The starting design was a nanobody of 117 residues, seated against a Staphylococcus peptidase, or possibly one domain of it. A model that predicts structures supplied every pose and binding outcome below; none was measured.

Target sequence: MSRLTKLNQSLKEKHLEAVVILSDYNRRYLSGFTGTSGALIITESKQLLITDFRYIEQATSQAPDFTIIKQQGALIDEVKQQLEQLNVQNVGFEGDLVSYDTYLQLSKSYISLISISGLVEQIREVKDESEIAIIQKSC

Starting nanobody: EVQLVESGGGLVQPGGSLRLSCVGSGRMDLVSVMGWYRQAPGQEPEFLARINRNGYASYADSVKGRFTISRDLAKSTVYLQMDYLKPEDTAVYYCNAQGVFRSDEAWGQGTQVTVSS

Here is the predicted structure of the unmutated complex.
Amino acid sequence: MSRLTKLNQSLKEKHLEAVVILSDYNRRYLSGFTGTSGALIITESKQLLITDFRYIEQATSQAPDFTIIKQQGALIDEVKQQLEQLNVQNVGFEGDLVSYDTYLQLSKSYISLISISGLVEQIREVKDESEIAIIQKSC
Amino acid sequence: EVQLVESGGGLVQPGGSLRLSCVGSGRMDLVSVMGWYRQAPGQEPEFLARINRNGYASYADSVKGRFTISRDLAKSTVYLQMDYLKPEDTAVYYCNAQGVFRSDEAWGQGTQVTVSS
């Protein structure tokens, strides 16, 4: 089972329509994008990677499963605009990794923010089932 | 620590109304959202409604238009107004609180709602 598939199963269980990933490590782990700035928005049907002009070409190459969105202003403002366009209300975030100030910026709307602290880390601790299945299938 | 106590359940006829209350105590300043769930015997728990710190609410499709969540910040209380009740609404109703910084949840003990003639 892929990392994104496991994440989406967990979002469904928590009654979340989307998750926002802001931490560098989890952004790289889920997308493959190694740039120093950006955010992921992951829903059941869409995978968005928001970053600035410096990283558009890199993100397009590194994160083929993601739709790359160029920031038109501050990162958090673009995250909120994209969540509005997705028409989602119940959104997970990394409560143990995101500063309280960032939480407050995200929480200035109709969006209900629910902490998913530790969830991506738990996915990382379990061997990637799709990796194992691919290896077995190739043998 | 957060403690939640539900009240307001009972027996009601189909088409009737009930208003549930959930009083919170403890570290309510660390609560991000509050909500309501229900569970009928032999069923998985069902999400019903959620309200954030700014008073914005969201609802499960199954209850949209019939149920209304609201809150009184001064009393640390969340309400669920249930209108046009149906026999399939019969369940134990649970209040829930989600923390800001952790995936911590607090649950009430539940209040029984029975919709029957």

Residues are numbered sequentially along each chain, not by an antibody scheme. The nanobody's CDR1 lay against the target strand around Ser112 and Ile114. CDR2 reached the target's Lys14, His15, Asn90 and the loop from Ser109 to Ile111, largely through hydrogen bonds. CDR3 rested on the target's helical Tyr100 and Tyr103, and framework Phe47 met the target's His15. Each mutant was built on the running best, initially this design, and compared with it.

## Mutant 1: Arg50→Thr + Arg53→Ile

In CDR2, Arg50 hydrogen-bonded to the target's Asn90 and the backbone of Lys14 and His15, and packed on Ile114. Arg53 only grazed the target's Tyr100 and Tyr103. Predicted engagement of the target by this mutant waned, and no reliable pose emerged. Threonine lacks arginine's reach, a plausible cause, though the two swaps cannot be separated.

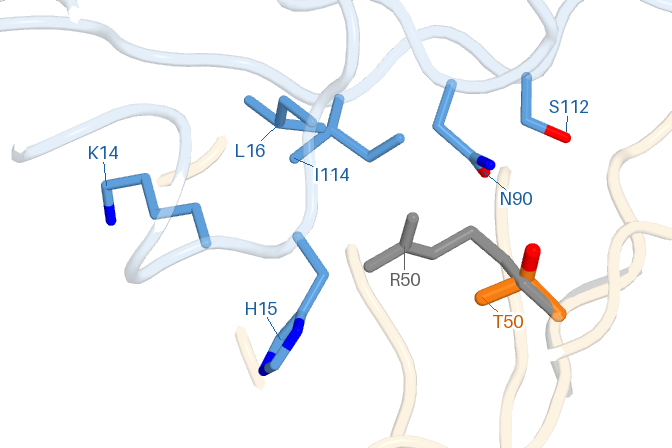
Arg50→Thr overlaid on the earlier pose, with the old side chain gray, the new one orange and target residues, including Lys14, His15 and Asn90, blue. Throughout, dashed lines are the polar contacts of just the one model drawn; the text follows the consensus of the predictions, so the two can differ.

## Mutant 2: Val33→Asp + Arg102→Gln

Val33 of CDR1 packed on the target's Ser112 and Ile114, while Arg102 of CDR3 brushed its Ser115 and Ser117. With these swaps, predicted affinity fell, and the model could not place the nanobody with confidence. Burying a charge against isoleucine is probably costly, although Gln102 may have contributed.

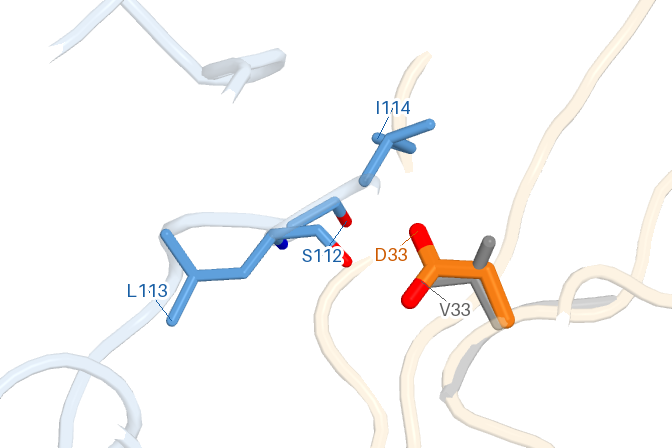
Val33→Asp overlaid on the earlier pose, beside target Ser112, Leu113 and Ile114.

## Mutant 3: Arg50→Ser + Phe101→Met

Arg50 tied together several parts of the target, and CDR3's Phe101 lay on the target's Tyr100. The outcome was a predicted loss of binding, with no dependable pose. Serine probably could not span arginine's hydrogen-bond partners; methionine's share is unknown.

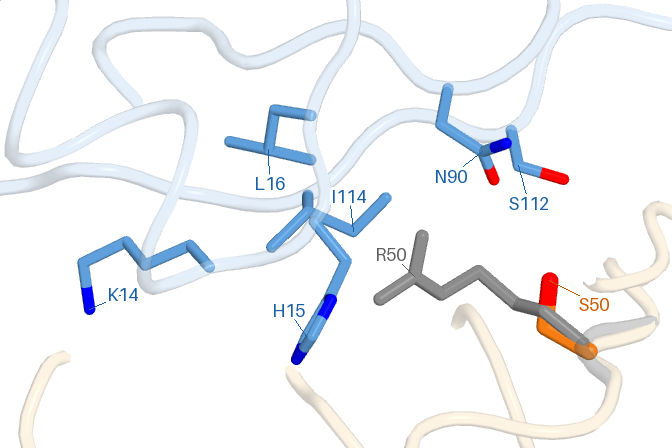
Arg50→Ser overlaid on the earlier pose, near target Lys14, His15, Asn90 and Ile114.

## Mutant 4: Tyr56→Phe

Tyr56 of CDR2 leaned on the target's Ser109 and Tyr110. The swap destabilized the modelled complex and left its pose uncertain. Only a hydroxyl was removed, so that group seems to matter, but it had shown no hydrogen bond to the target and the contacts do not explain the result.

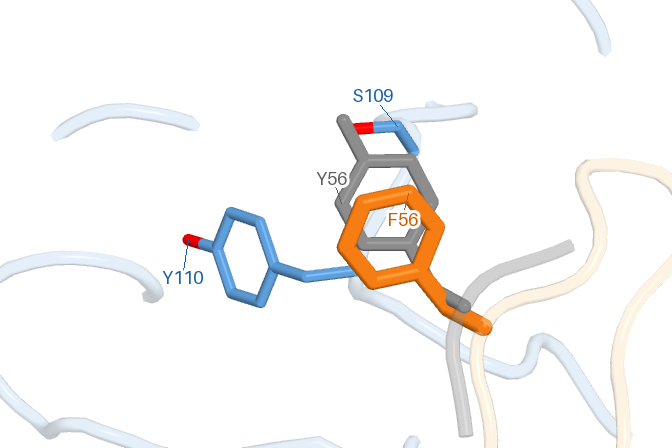
Tyr56→Phe beside target Ser109 and Tyr110.

## Mutant 5: Arg50→Tyr + Tyr56→Phe

Both positions lay in CDR2, Arg50 bonding to the target's Lys14, His15 and Asn90, and Tyr56 resting on its Ser109 and Tyr110. Computed engagement weakened, without a trustworthy pose. Phe56 had already been unfavorable alone, so this says little about tyrosine at position 50.

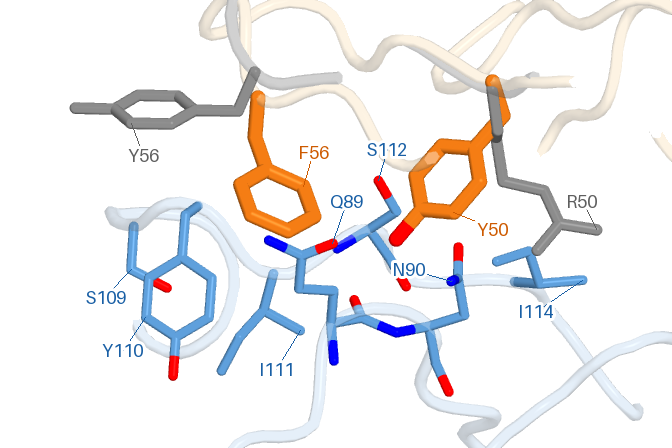
Arg50→Tyr + Tyr56→Phe overlaid on the earlier pose, near target Asn90, Ser109, Tyr110 and Ile114.

## Mutant 6: Ser58→Asn

Ser58 of CDR2 formed a hydrogen bond with the target's Asn90. With asparagine there, expected affinity dropped, and the model settled on no clear pose. An amide can also hydrogen-bond, but its extra bulk may not fit where the small hydroxyl did.

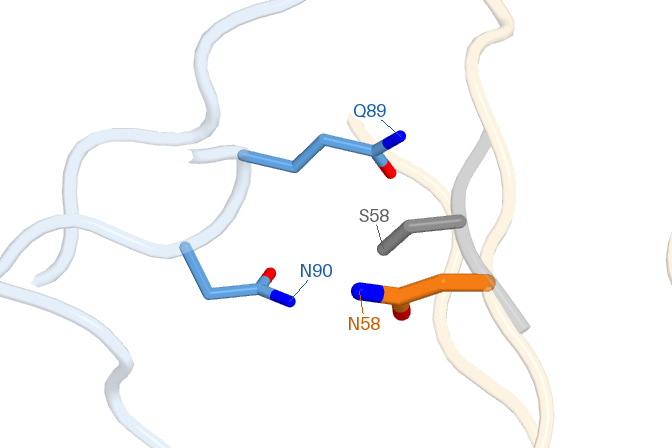
Ser58→Asn beside target Gln89 and Asn90.

## Mutant 7: Asn52→Gly + Ser58→Arg

CDR2's Asn52 bonded to the target backbone at Ser109 and Ile111 and packed on Ser112; Ser58 held the target's Asn90. The result was weaker predicted binding and an unresolved pose. Glycine removes the bonding amide and arginine may crowd the target's Asn90, so either could be responsible.

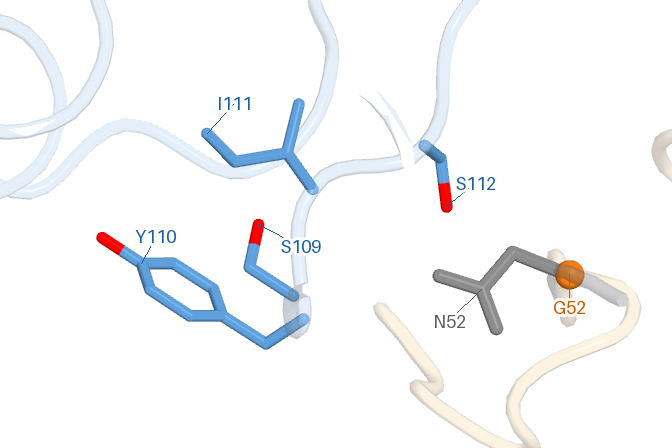
Asn52→Gly overlaid on the earlier pose, beside target Ser109 through Ser112.

## Mutant 8: Met28→Phe + Gln98→His

Met28 of CDR1 had no lasting contact with the target, and Gln98 of CDR3 skimmed its Ile114. The pair made the modelled complex less stable, with no convincing placement. Such sparse contacts offer no explanation, though the new rings might have disturbed the nanobody's own loops.

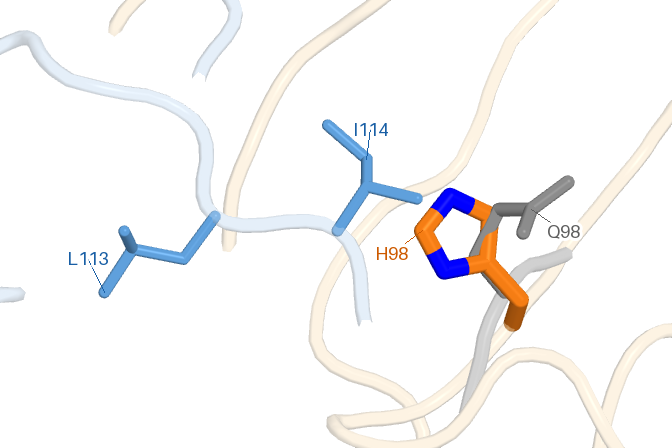
Gln98→His overlaid on the earlier pose, near target Leu113 and Ile114.

## Mutant 9: Val100→Ile

The nanobody's Val100, in CDR3, packed against the target's Tyr100 and Tyr103. Predicted engagement intensified, and this mutant became the running best.

Ile100 touched the same rings, and its extra carbon probably fitted them more snugly. CDR2 also adjusted: Asn52 traded its backbone partner from target Ser109 to Tyr110, Asn54 bonded to the backbone of target Ser109, and Tyr56 stopped packing on that serine.

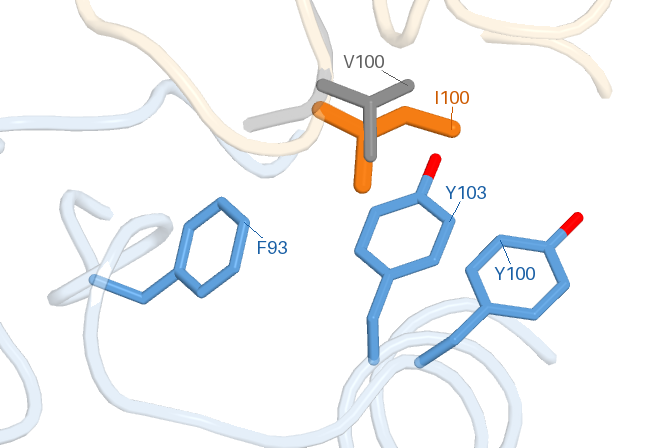
Val100→Ile among target Phe93, Tyr100 and Tyr103.

## Mutant 10: Asn52→Leu

Asn52 now hydrogen-bonded to the target backbone at Tyr110 and Ile111 and packed on Ser112. With leucine, predicted affinity fell sharply, and no credible pose remained. Leucine is similar in size but, like the glycine tried earlier, has no side-chain group to bond with. This suggests that the target's exposed backbone needs a polar partner.

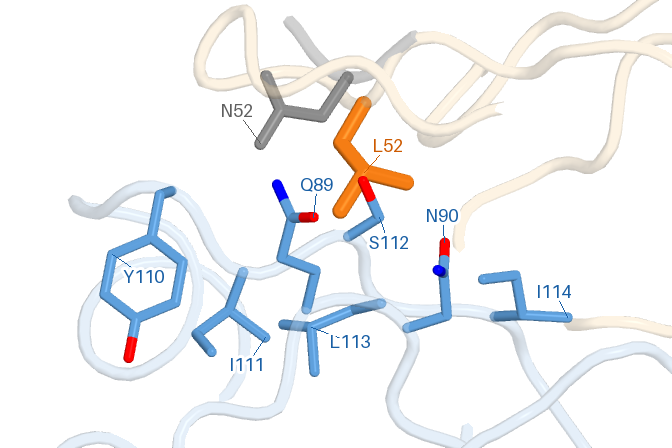
Asn52→Leu overlaid on the earlier pose, near target Tyr110, Ile111 and Ser112.

## Mutant 11: Ala57→Gly + Gly99→Tyr

Ala57 of CDR2 hardly reached the target's Gln89, and Gly99 of CDR3 was equally marginal at its Ser115. The outcome was a predicted gain in binding, and both swaps were carried forward.

Gly57 made a backbone hydrogen bond to the target's Gln89, whereas Tyr99 still only grazed Ser115. Asn52 regained its bond to the backbone of target Ser109 and packed on Ile111, and Arg53 bonded to target Tyr100. Glycine's flexibility may have let CDR2 settle closer, but neither swap was tested alone.

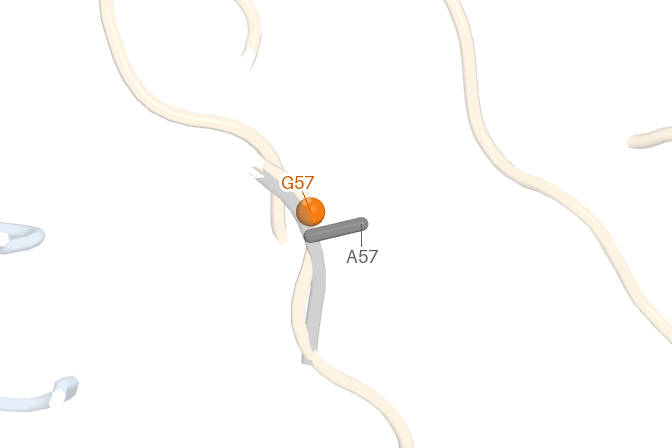
Ala57→Gly, with no target residue near enough to be drawn.

## Mutant 12: Ser58→Gln

Ser58 still hydrogen-bonded to the target's Asn90. The swap strongly destabilized the predicted complex. Gln58 kept that bond and added packing on the same residue, so the contacts alone do not account for the loss. Together with the asparagine and arginine mutants, it suggests that this position has little room beyond serine.

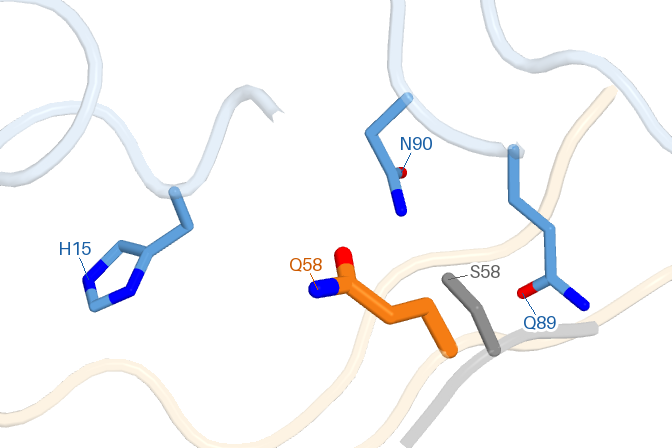
Ser58→Gln near target His15, Gln89 and Asn90.

## Mutant 13: Gly57→Pro + Phe101→Trp

Gly57 bonded through its backbone to the target's Gln89, and Phe101 packed on the target's Tyr100. Modelled engagement declined.

Pro57 preserved the bond. Trp101 packed on target Ser99 and Tyr100, and its backbone bonded to target Asp96 and Ser117. Meanwhile, the nanobody's Arg53 and Ile100 lost their contacts with target Tyr100. A stiffer CDR2 or a bulkier CDR3 might have outweighed the new contacts.

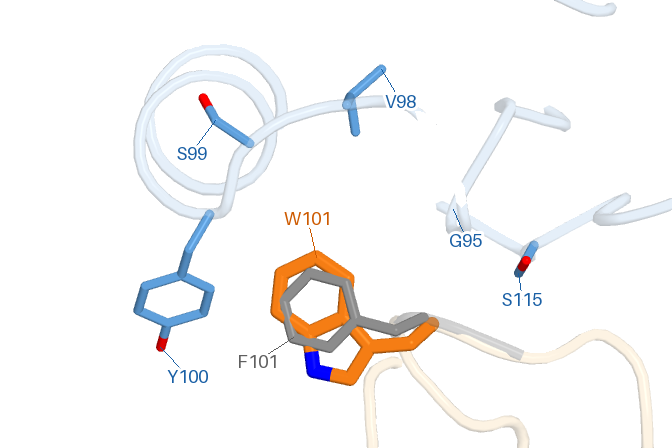
Phe101→Trp near target Gly95, Ser99, Tyr100 and Ser115.

## Mutant 14: Gln98→Asn + Phe101→Val

In CDR3, Gln98 by now packed on the target's Ile114, and Phe101 on its Tyr100. With both shortened, predicted affinity rose, making this the running best.

Asn98 stayed on target Ile114. Val101 packed on target Asp96 instead, and its backbone bonded to target Ser115 and Ser117. Framework Tyr37 gained packing on target His15, and Ser58 on target Gln89. Ser32 lost its hydrogen bond to target Tyr103, and Arg53 lost its hold on both target tyrosines. Smaller side chains may have let CDR3 approach the end of the target strand, though the credit cannot be divided.

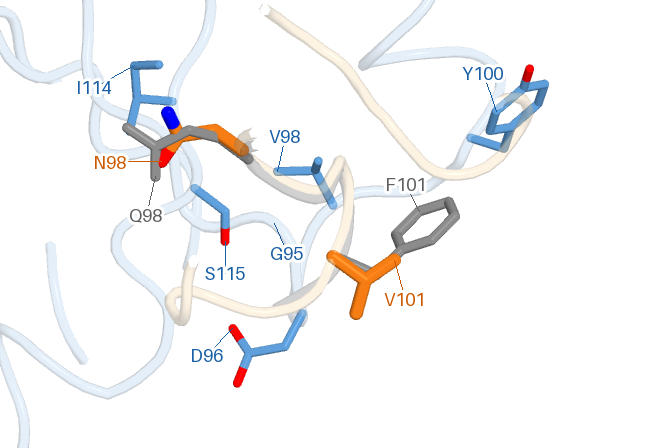
Gln98→Asn + Phe101→Val near target Asp96, Tyr100, Ile114 and Ser115.

## Mutant 15: Ser32→Thr

Ser32 of CDR1 packed on the target's Tyr103 and bonded to the backbone of its Leu113. The outcome was a large loss of predicted binding.

Thr32 retained both contacts. Elsewhere, Asn54 gained packing on target Ser109 and Ile100 on target Tyr100, but Tyr37 left target His15, and Asn52 and Asn54 lost bonds to the target backbone at Tyr110 and Ser107, respectively. The added methyl may have nudged the whole nanobody out of register.

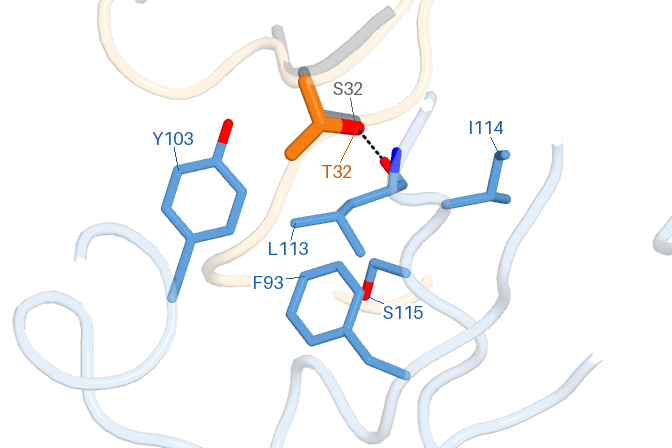
Ser32→Thr near target Tyr103, Leu113 and Ile114.

## The resulting design

Mutant 14 was the best overall, carrying Ala57→Gly + Gln98→Asn + Gly99→Tyr + Val100→Ile + Phe101→Val. Its interface was confidently modelled, and its predicted binding far exceeded that of the start.

Final nanobody: EVQLVESGGGLVQPGGSLRLSCVGSGRMDLVSVMGWYRQAPGQEPEFLARINRNGYGSYADSVKGRFTISRDLAKSTVYLQMDYLKPEDTAVYYCNANYIVRSDEAWGQGTQVTVSS

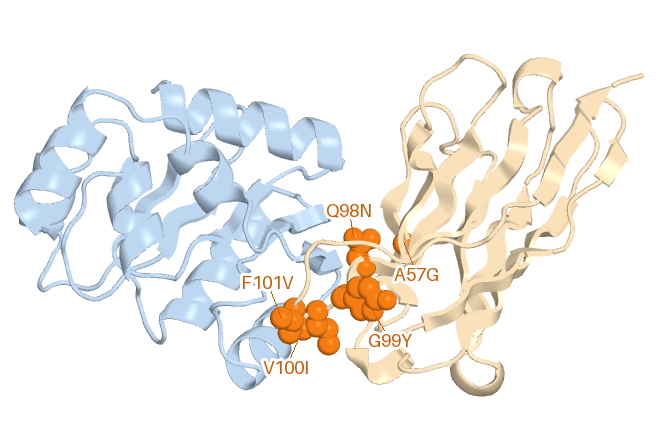
The whole final complex, with the target pale blue, the nanobody pale orange and the side chains that differ from the start as orange spheres.

## What this target wants

The predictions favored a polar CDR2: Arg50 reaching the target's Lys14, His15 and Asn90, Asn52 and Asn54 bonding to target backbone between Ser107 and Ile111, and Tyr56 resting on target Ser109 and Tyr110. They favored small serines at nanobody positions 32 and 58, and hydrophobic packing by Val33 on target Ile114 and Ile100 on target Tyr103, with framework Tyr37 and Phe47 against target His15. Gly57, Tyr99 and the compact Asn98 and Val101 were supported only in pairs.

The clearest changes to avoid were enlarging either serine, making position 52 nonpolar and removing Tyr56's hydroxyl. Replacing Arg50 or putting a charge at position 33 also looked unfavorable, though only alongside other swaps. Added contacts did not by themselves mean stronger predicted binding.